# Tuning a nanobody against BolA, mutant by mutant

BolA is a bacterial DNA-binding transcriptional regulator, in this case from Pseudomonadota. The site addressed here was a helical face and the β-strand beside it, and the binder was a 123-residue nanobody (VHH).

Target sequence: MSLQQQIENKINGAFDVTFMQMENESHMHSGPAQESHFKLTLVSPAFEGMNKVKRHQAVYKALAEEMPLFHALALHTYSPSEWEEKPTVAASPLCQGGSKA

Starting nanobody: QVQLVESGGGLVQAGGSLRLSCAASGATSGIVMMTWFRQAPGKEREFVAAVIWGDGSTTYLPSVKGRFTISRDNAKNTVYLQMSSLKPEDTAVYYCGGLRAISPDGTVFPFYWGQGTQVTVSS

Co-folded model of the target and the binder:
Amino acid sequence: MSLQQQIENKINGAFDVTFMQMENESHMHSGPAQESHFKLTLVSPAFEGMNKVKRHQAVYKALAEEMPLFHALALHTYSPSEWEEKPTVAASPLCQGGSKA
Amino acid sequence: QVQLVESGGGLVQAGGSLRLSCAASGATSGIVMMTWFRQAPGKEREFVAAVIWGDGSTTYLPSVKGRFTISRDNAKNTVYLQMSSLKPEDTAVYYCGGLRAISPDGTVFPFYWGQGTQVTVSS
């Protein structure tokens, strides 16, 4: 099981997830010097009324086992209300290639 | 830089108790979470417990929940692991870990390790 899948499993276990996307941002090159820089976008009703510090604390707690395994983790946390205001809201959650708009 | 120094390890009989301490020093502003991990000989390092520095909330490895308690003293930049009902399978080197959030735009999280303290539980 990949590190990304471990993280996604932990997040799904800890949060009511409206949308989640995990991206490997170590992409200067796909060389042997792979970086462990990830971006996590997480949308959850649990974040309504919660400030950014509290949201991040909840994520660190959910990922306490995995945090030493990254070099960097960019956290982009949203409530569903905030997420609906973004111009690029709504990614398809289906298997790749199966449900494109 | 953050330095983490563990103490309190030792030899204890099964059923006994130990309290581990981990003192953080150096650039400790921005610590957001402190942890304990352990590693038995020939095994991979295993998560034990974490405490969120801001609100004191905790999480535990299921096999130690109810027997181990992680706690913090913010004034001393120190985290503790109170271990009770110890079993021979708890024998390991215990490592303190610390997560720091240092980027103003939110994303770089250096993780620091202590040197470890040995816990040996005899039957």
């Amino acid at each position: 099981m990949s590190l990304q899948q471990q993280i996604e499993n932990k997040i799904n276990g800890a949060f009511d997830v409206t949308f989640m996307q995990m991206e490997n941002e170590s992409h200067m090159h796909s060389g042997p010097a792979q970086e462990s820089h990830f971006k996590l976008t997480l949308v959850s009703p649990a974040f309504e009324g919660m400030n950014k510090v509290k949201r991040h604390q909840a994520v660190y707690k959910a990922l306490a086992e995995e945090m030493p395994l990254f070099h960097a983790l960019a956290l982009h946390t949203y409530s569903p209300s905030e997420w609906e205001e973004k111009p690029t809201v709504a990614a398809s959650p289906l298997c790749q290639g199966g449900s494109k708009a | 830089q953050v330095q983490l120094v563990e103490s309190g390890g030792g030899l204890v009989q099964a059923g006994g108790s130990l309290r581990l301490s981990c003192a953080a020093s150096g650039a400790t502003s921005g610590i957001v979470m402190m942890t304990w991990f352990r590693q038995a000989p020939g095994k991979e390092r295993e998560f034990v417990a974490a405490v969120i520095w801001g609100d004191g909330s905790t999480t535990y490895l299921p096999s130690v929940k109810g027997r181990f308690t992680i706690s913090r003293d913010n004034a001393k930049n120190t985290v503790y692991l109170q271990m009770s009902s110890l079993k021979p399978e708890d024998t390991a080197v215990y490592y303190c870990g610390g997560l720091r959030a240092i980027s103003p735009d939110g994303t770089v999280f250096p993780f620091y390790w202590g040197q470890g303290t040995q816990v040996t539980v005899s039957s």

All structures and outcomes below were computed, with each design judged at its predicted interface, and none was measured. Numbering runs sequentially along each chain rather than following an antibody scheme. Residues belong to the nanobody unless marked as BolA's or the target's.

At the start, CDR1 and CDR2 lay against the helical face, framework residues covered BolA's Glu65 and Pro68, and CDR3 reached the strand at BolA's Leu73. Each mutant was made from the best design so far, called the parent, and replaced it only by ranking higher.

## 1. Ser57Asp

Ser57 in CDR2 rested against BolA's Lys61. With Ser57Asp, the binder ranked above the parent in predicted binding. The aspartate kept that packing and added a salt bridge to the lysine, so charge complementarity was the likely benefit. This mutant became the parent.

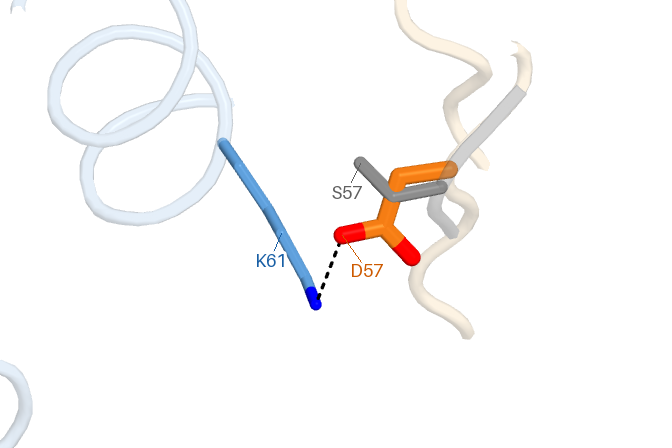
Ser57Asp beside BolA's Lys61, with the old side chain in gray, the new one in orange and target residues in blue. These views use one predicted model apiece and draw its polar contacts as dashes; only those that persist from model to model count as bonds in the text.

## 2. Thr58Val

Thr58 in CDR2 only grazed BolA's Lys61. Given Thr58Val, the model expected essentially unaltered binding. Valine, similar in shape but lacking the hydroxyl, grazed the same lysine, suggesting that the hydroxyl contributed little.

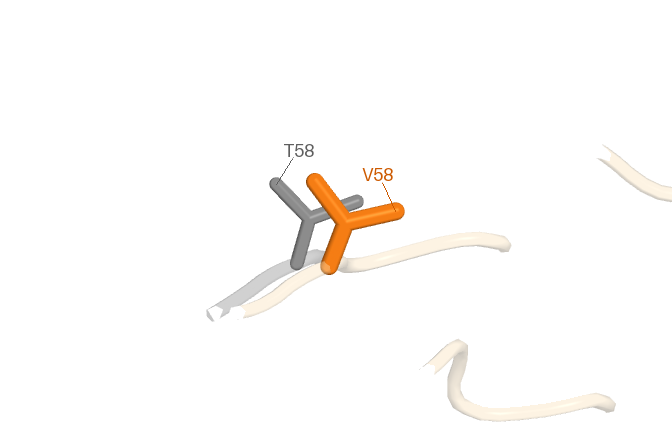
Thr58Val, with no target residue near enough to be drawn.

## 3. Asp55Ser

Asp55 in CDR2 lightly brushed BolA's Lys54 and Gln57. Incorporating Asp55Ser was predicted to leave affinity about the same. Serine brushed only the glutamine. The salt bridge from Asp57 to BolA's Lys61 also disappeared, a warning against leaning too heavily on one modelled ion pair.

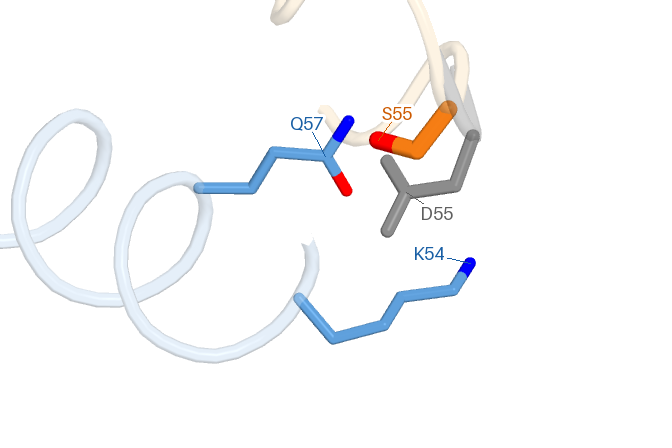
Asp55Ser with BolA's Lys54 and Gln57.

## 4. Ile52Val + Leu99Ile + Thr107Ser + Val108Trp

Ile52 in CDR2 packed against BolA's Gln57, Tyr60 and Lys61. In CDR3, Leu99 touched target Tyr60 and Met67, Thr107 skimmed target Leu73 and Ala74, and Val108 met target Tyr60 while pairing backbones with target Leu73.

Where these substitutions were made, predicted affinity fell sharply. Ile99 kept its contacts, but Val52 retained only BolA's Gln57 and Ser107 had no stable partner. Trp108 lay on target Leu73 and Ala74 without the backbone bond. Poorer coverage of target Tyr60 and lost strand pairing may both have hurt, though no single substitution could be blamed.

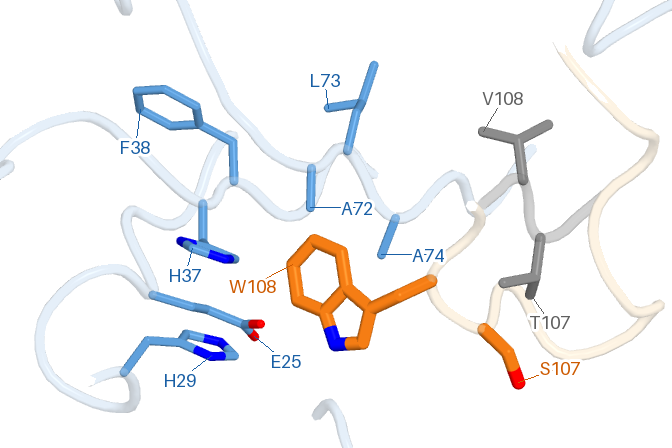
Val108Trp and Thr107Ser, with the old binder laid onto the new pose, near target residues including His37, Phe38, Leu73 and Ala74.

## 5. Met33Lys + Asp57Gly + Thr59Ala + Asp105Glu

Met33 in CDR1 sat on BolA's Tyr60, Ala64 and Met67. Asp57 and Thr59 engaged target Lys61, while Asp105 in CDR3 was at the fringe of target Lys52, His56 and Leu75.

Together, the substitutions greatly lowered predicted affinity. The model could not place the binder reliably, so there were no new contacts to interpret. Putting a charge on a hydrophobic patch and trimming the partners of BolA's Lys61 were both plausible causes.

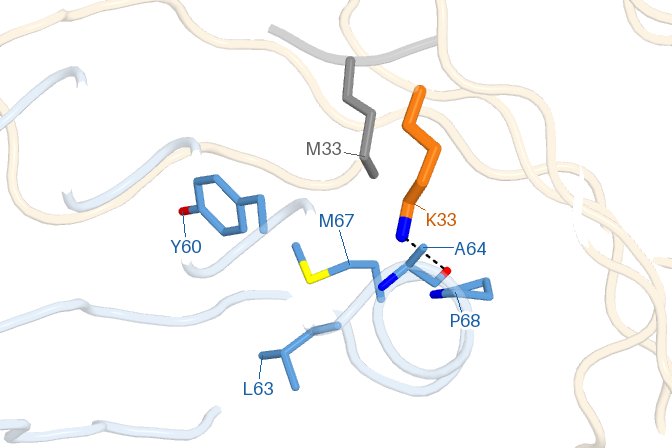
Met33Lys with BolA's Tyr60, Leu63, Ala64, Met67 and Pro68.

## 6. Ile52His + Gly54Ser + Leu99Val + Gly106Trp

Ile52 and Leu99 both packed against BolA's Tyr60 and its neighbours. Gly54 in CDR2 grazed target Gln57, and Gly106 in CDR3 lay loosely between the helix and the strand.

Set against the parent, this mutant was far inferior in computed binding. No trustworthy pose emerged. Tryptophan may have been too bulky for the glycine's place, or the hydrophobic packing may have suffered, but the effects could not be separated.

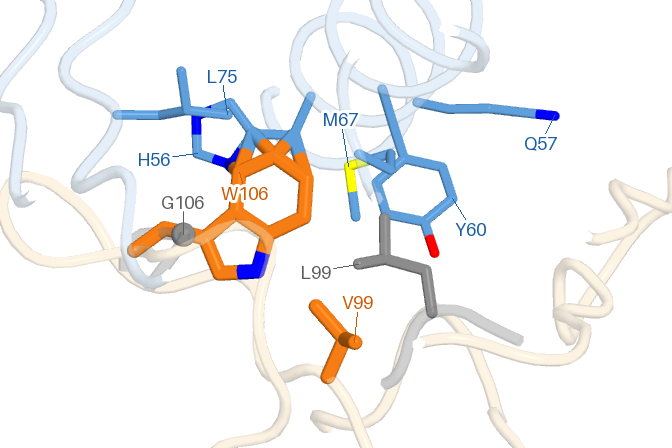
Gly106Trp and Leu99Val with BolA's His56, Gln57, Tyr60, Met67 and Leu75.

## 7. Thr59Gly

Thr59 in CDR2 packed against BolA's Lys61. With Thr59Gly, the binder ranked below the parent in predicted binding. Glycine hardly reached the lysine, although the Thr58 backbone gained a hydrogen bond to it. Met33 also lost target Met67, and Ile52 lost target Tyr60. The threonine probably helped seat the neighbouring residues as well as making its own contact.

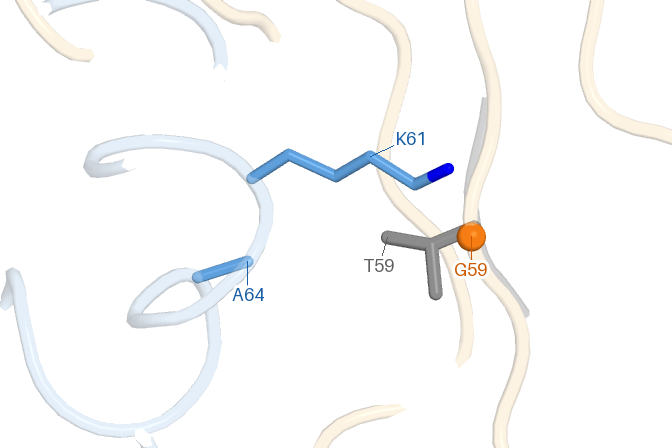
Thr59Gly with BolA's Lys61 and Ala64.

## 8. Thr107Asn

Thr107 in CDR3 made only glancing contact with BolA's Leu73 and Ala74. Given Thr107Asn, the model expected greatly diminished binding. Yet Asn107 hydrogen-bonded to target Lys52, and its backbone bonded to target His56 and the backbone of target Leu75. These contacts did not explain the drop.

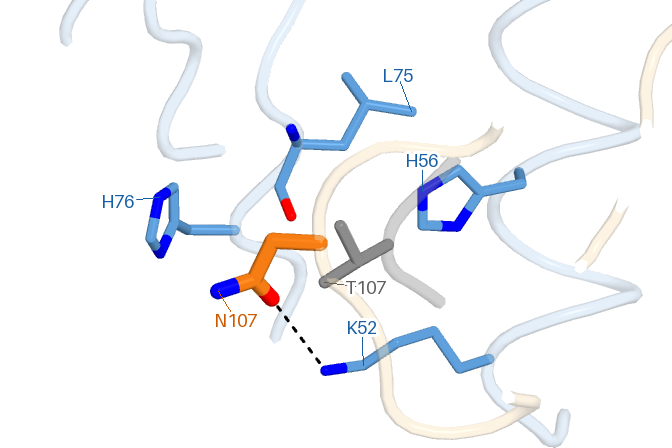
Thr107Asn, with the old binder laid onto the new pose, near BolA's Lys52, His56, Leu75 and His76.

## 9. Pro110Arg

Pro110 in CDR3 just reached BolA's His71, a loop residue preceding the strand. Incorporating Pro110Arg was predicted to boost affinity, and this mutant became the parent.

Arginine packed against that histidine. Thr107 now paired backbones with target Leu75, Val108 met target Ala74 and Phe109 met target His56, while Met33 lost target Met67. Proline restricts the backbone and lacks an amide hydrogen, so replacing it may have let CDR3 settle along the strand.

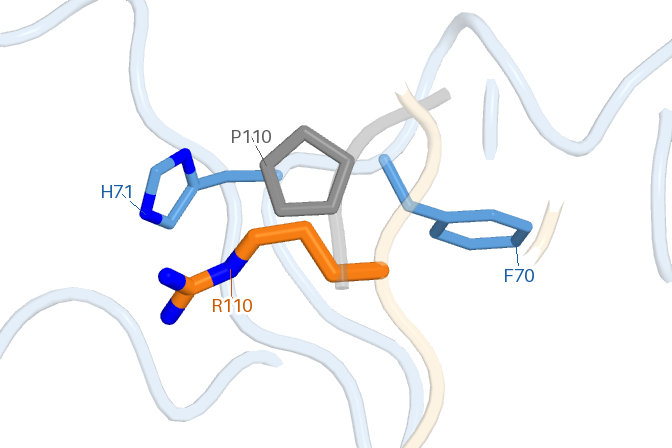
Pro110Arg with BolA's Phe70 and His71.

## 10. Gly54Ser

Gly54 in CDR2 was in marginal contact with BolA's Gln57. Where Gly54Ser was made, predicted affinity was preserved, and the parent stayed. Serine formed a hydrogen bond to the glutamine, but such a bond may gain little when both partners could bond to water instead.

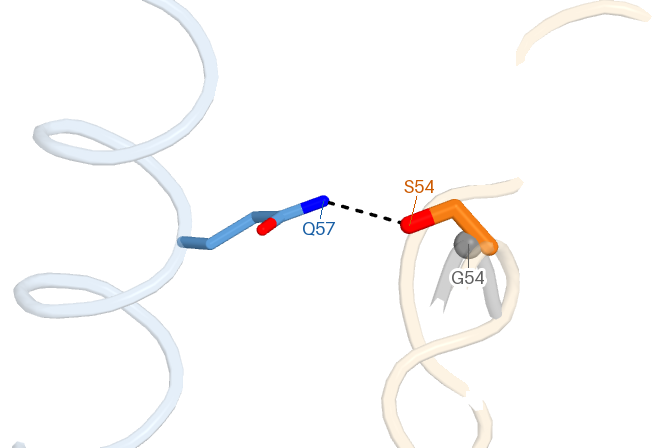
Gly54Ser with BolA's Gln57.

## 11. Gly30Ser + Gly54Ser + Asp55Asn + Thr107Asn

Gly30 in CDR1 had no stable target contact, and Gly54 grazed BolA's Gln57. In this parent, Asp55 formed a salt bridge with target Lys54, and Thr107 paired backbones with target Leu75.

The combination raised predicted affinity and became the parent. Ser30 still had no partner, Ser54 hydrogen-bonded to target Gln57, and Asn55 gave up the salt bridge. Asn107 kept the backbone pairing and bonded to target Lys52, as did the Asp105 backbone.

Thr107Asn had fared very poorly alone in mutant 8. Perhaps the loop accommodated it once Pro110 was gone, but the gain could only be credited to the whole set.

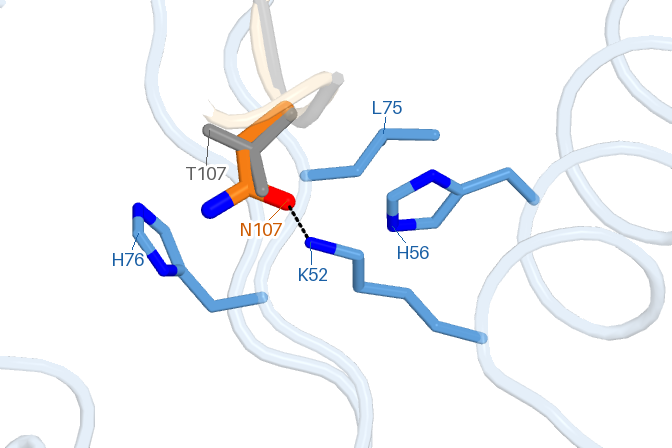
Thr107Asn with BolA's Lys52, His56, Leu75 and His76.

## 12. Leu99Glu

Leu99, near the base of CDR3, packed against BolA's Tyr60 and Met67. Compared with the parent, Leu99Glu was far inferior in computed binding.

Glutamate hydrogen-bonded to and packed against target His56 and Tyr60, and the binder shifted. Despite some new contacts, including more along the strand, Val32, Met33 and Phe37 lost their hold on target Tyr60, Ala64 and Glu65, respectively. The carboxylate probably suited the hydrophobic patch poorly and found polar partners at the expense of the wider fit.

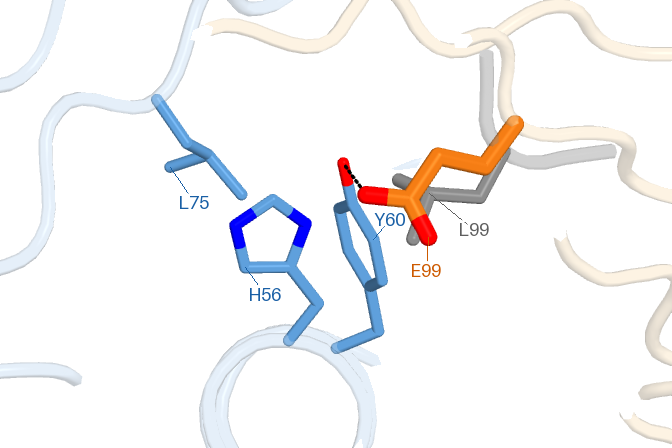
Leu99Glu, with the old binder laid onto the new pose, near BolA's His56, Tyr60 and Leu75.

## 13. Asp57Gly + Thr58Ser + Asn107Glu + Phe109Asn

Asp57 packed against BolA's Lys61, which Thr58 only brushed. Asn107 bonded to target Lys52 and Leu75. Phe109 in CDR3 covered target His56, Tyr60 and Leu75 and paired backbones with target Leu73.

With these substitutions, the binder ranked far below the parent in predicted binding. Gly57 and Ser58 scarcely met target Lys61, and Glu107 kept only its backbone pairing. Asn109 hydrogen-bonded to target Tyr60 and the Leu73 backbone but lost the ring's packing. Ile52 and Val108 lost packing too. Removing the phenylalanine was a likely contributor, though it was not tested alone.

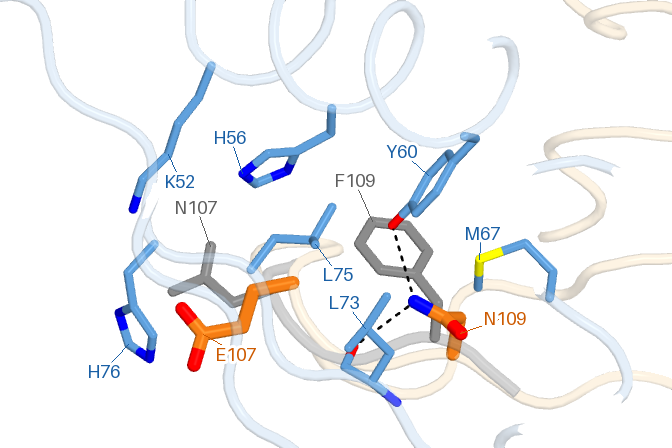
Phe109Asn and Asn107Glu near target residues including Lys52, His56, Tyr60, Leu73 and Leu75.

## 14. Leu99Ile

Leu99 lay against BolA's Tyr60 and Met67. Given Leu99Ile, the model expected much the same binding. Isoleucine kept the methionine contact but not the tyrosine. Taken with mutant 12, this suggested that hydrophobic character mattered more here than exact branching.

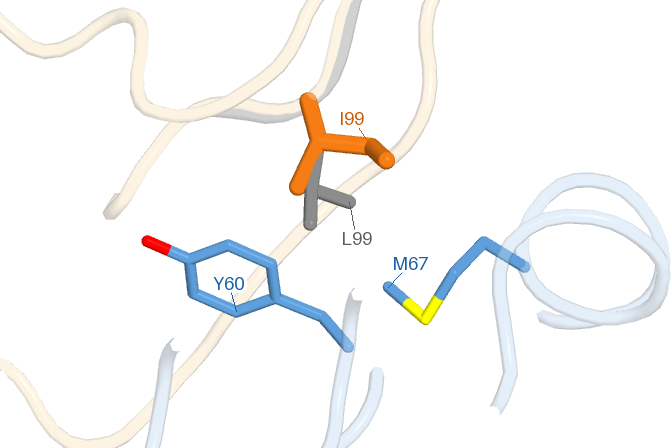
Leu99Ile with BolA's Tyr60 and Met67.

## 15. Arg110Pro

In this parent, Arg110 touched BolA's His71 only lightly. Incorporating Arg110Pro was predicted to reduce affinity severely. Proline made a similarly faint contact, while Asn107 traded its bond to target Lys52 for another to the target Leu75 backbone. The small local difference pointed to an effect on loop shape, consistent with mutants 8 and 9.

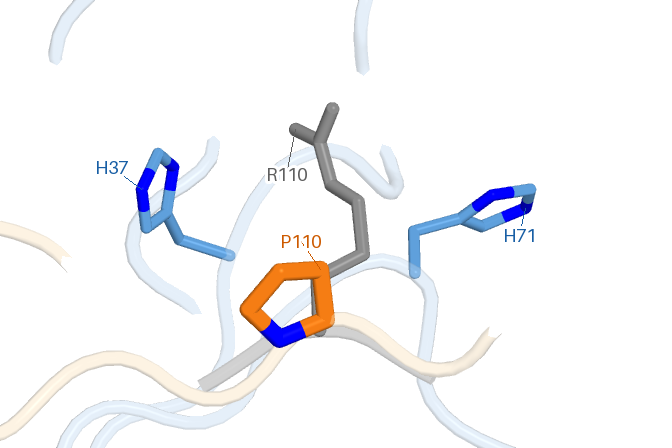
Arg110Pro with BolA's His37 and His71.

## 16. Asp105Asn

Asp105 hydrogen-bonded through its backbone to BolA's Lys52. Where Asp105Asn was made, predicted affinity held steady. Asn105 had no lasting contact, and Asn107 again switched from target Lys52 to the target Leu75 backbone. The bonds to this lysine therefore looked dispensable, and that switch was unlikely to explain mutant 15.

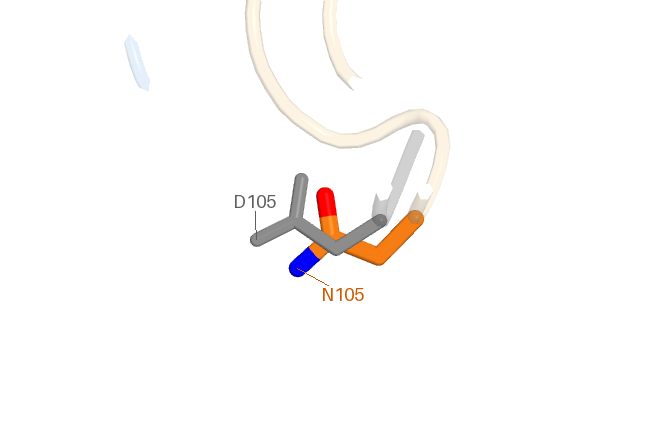
Asp105Asn, with no target residue close enough to be shown.

## 17. Asn55Asp + Asp57Ser + Phe109Leu + Arg110Glu

Asn55 and Arg110 grazed BolA's Gln57 and His71, respectively. Asp57 packed against target Lys61, and Phe109 spanned target His56, Tyr60 and Leu75.

This set steeply lowered predicted affinity. Asp55 and Glu110 made only faint contacts, Ser57 loosened from target Lys61, and the bonds to target Lys52 vanished. Leu109 kept the strand pairing but exchanged target His56 for Met67. Undoing Ser57Asp probably cost something, and the smaller side chain at 109 or the reversed charge at 110 may have added to it.

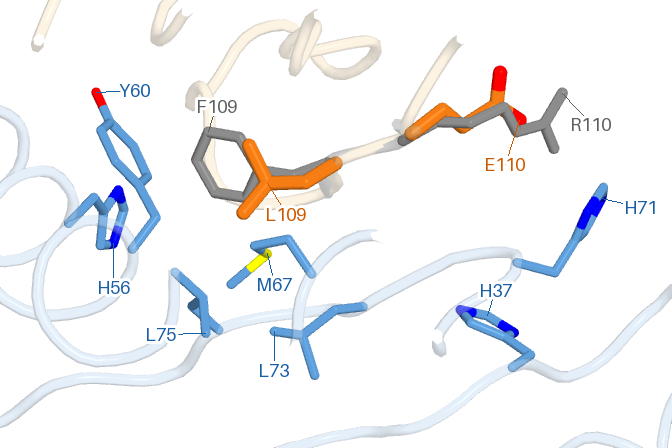
Phe109Leu and Arg110Glu near target residues including His56, Tyr60, Met67, His71 and Leu75.

## 18. Leu99Phe + Gly106Arg + Arg110Lys + Phe111Val

These substitutions all fell in CDR3. Leu99 contacted BolA's Tyr60 and Met67, the Gly106 backbone bonded to target His56, Arg110 skimmed target His71, and Phe111 covered target Met67 and Pro68.

Set against the parent, the mutant was inferior in computed binding. Phe99 packed against target Tyr60, Phe70 and Leu73, Arg106 kept the backbone bond, and Lys110 met target His71. Val111 left target Pro68, reaching target Phe70 and pairing backbones with target His71. Several residues gained target Met67, while the bonds to target Lys52 were lost. The contacts offered no clear cause for the decline.

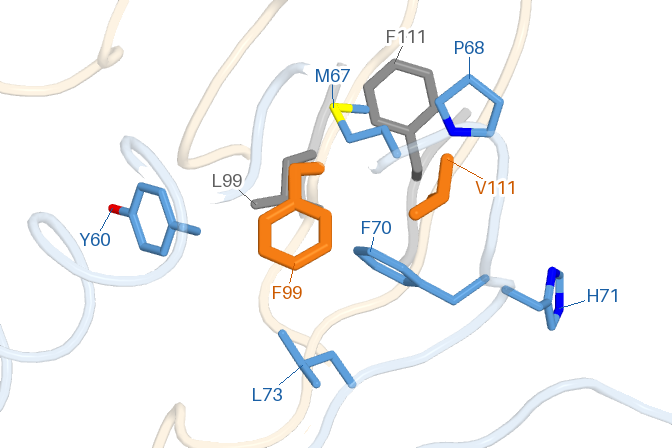
Phe111Val and Leu99Phe with BolA's Tyr60, Met67, Pro68, Phe70, His71 and Leu73.

## The best design and what BolA wants

Mutant 11 was the best overall, carrying Gly30Ser + Gly54Ser + Asp55Asn + Ser57Asp + Thr107Asn + Pro110Arg. Its predicted binding was far better than that of the starting nanobody, and its interface was modelled with confidence.

Final nanobody: QVQLVESGGGLVQAGGSLRLSCAASGATSSIVMMTWFRQAPGKEREFVAAVIWSNGDTTYLPSVKGRFTISRDNAKNTVYLQMSSLKPEDTAVYYCGGLRAISPDGNVFRFYWGQGTQVTVSS

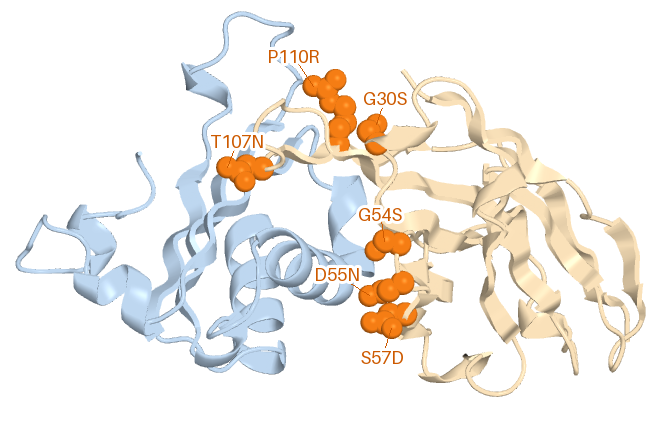
The final complex, with BolA in pale blue, the nanobody in pale orange and side chains that differ from the start as orange spheres.

The predictions favored hydrophobic cover over the helical face. Val32, Met33, Ile52, Leu99 and Phe109 surrounded BolA's Tyr60, while Phe37, Phe47, Phe111 and Trp113 covered the stretch from target Ala64 to Pro68. Position 99 accepted leucine or isoleucine. Phenylalanine looked the safest choice at 109, although it was only replaced in combinations.

Beside BolA's Lys61, the model preferred aspartate to serine at 57, even though the salt bridge did not persist, and threonine to glycine at 59. Along the strand, it favored a CDR3 whose backbone at 107 and 109 paired with target Leu75 and Leu73, with arginine at 110. Positions 54, 55, 58 and 105 tolerated the modest single changes tried.

The predictions argued against glutamate at 99, glycine at 59 and proline at 110, especially alongside Asn107. They also gave no reason to pursue extra hydrogen bonds at the expense of hydrophobic packing or the fit of CDR3.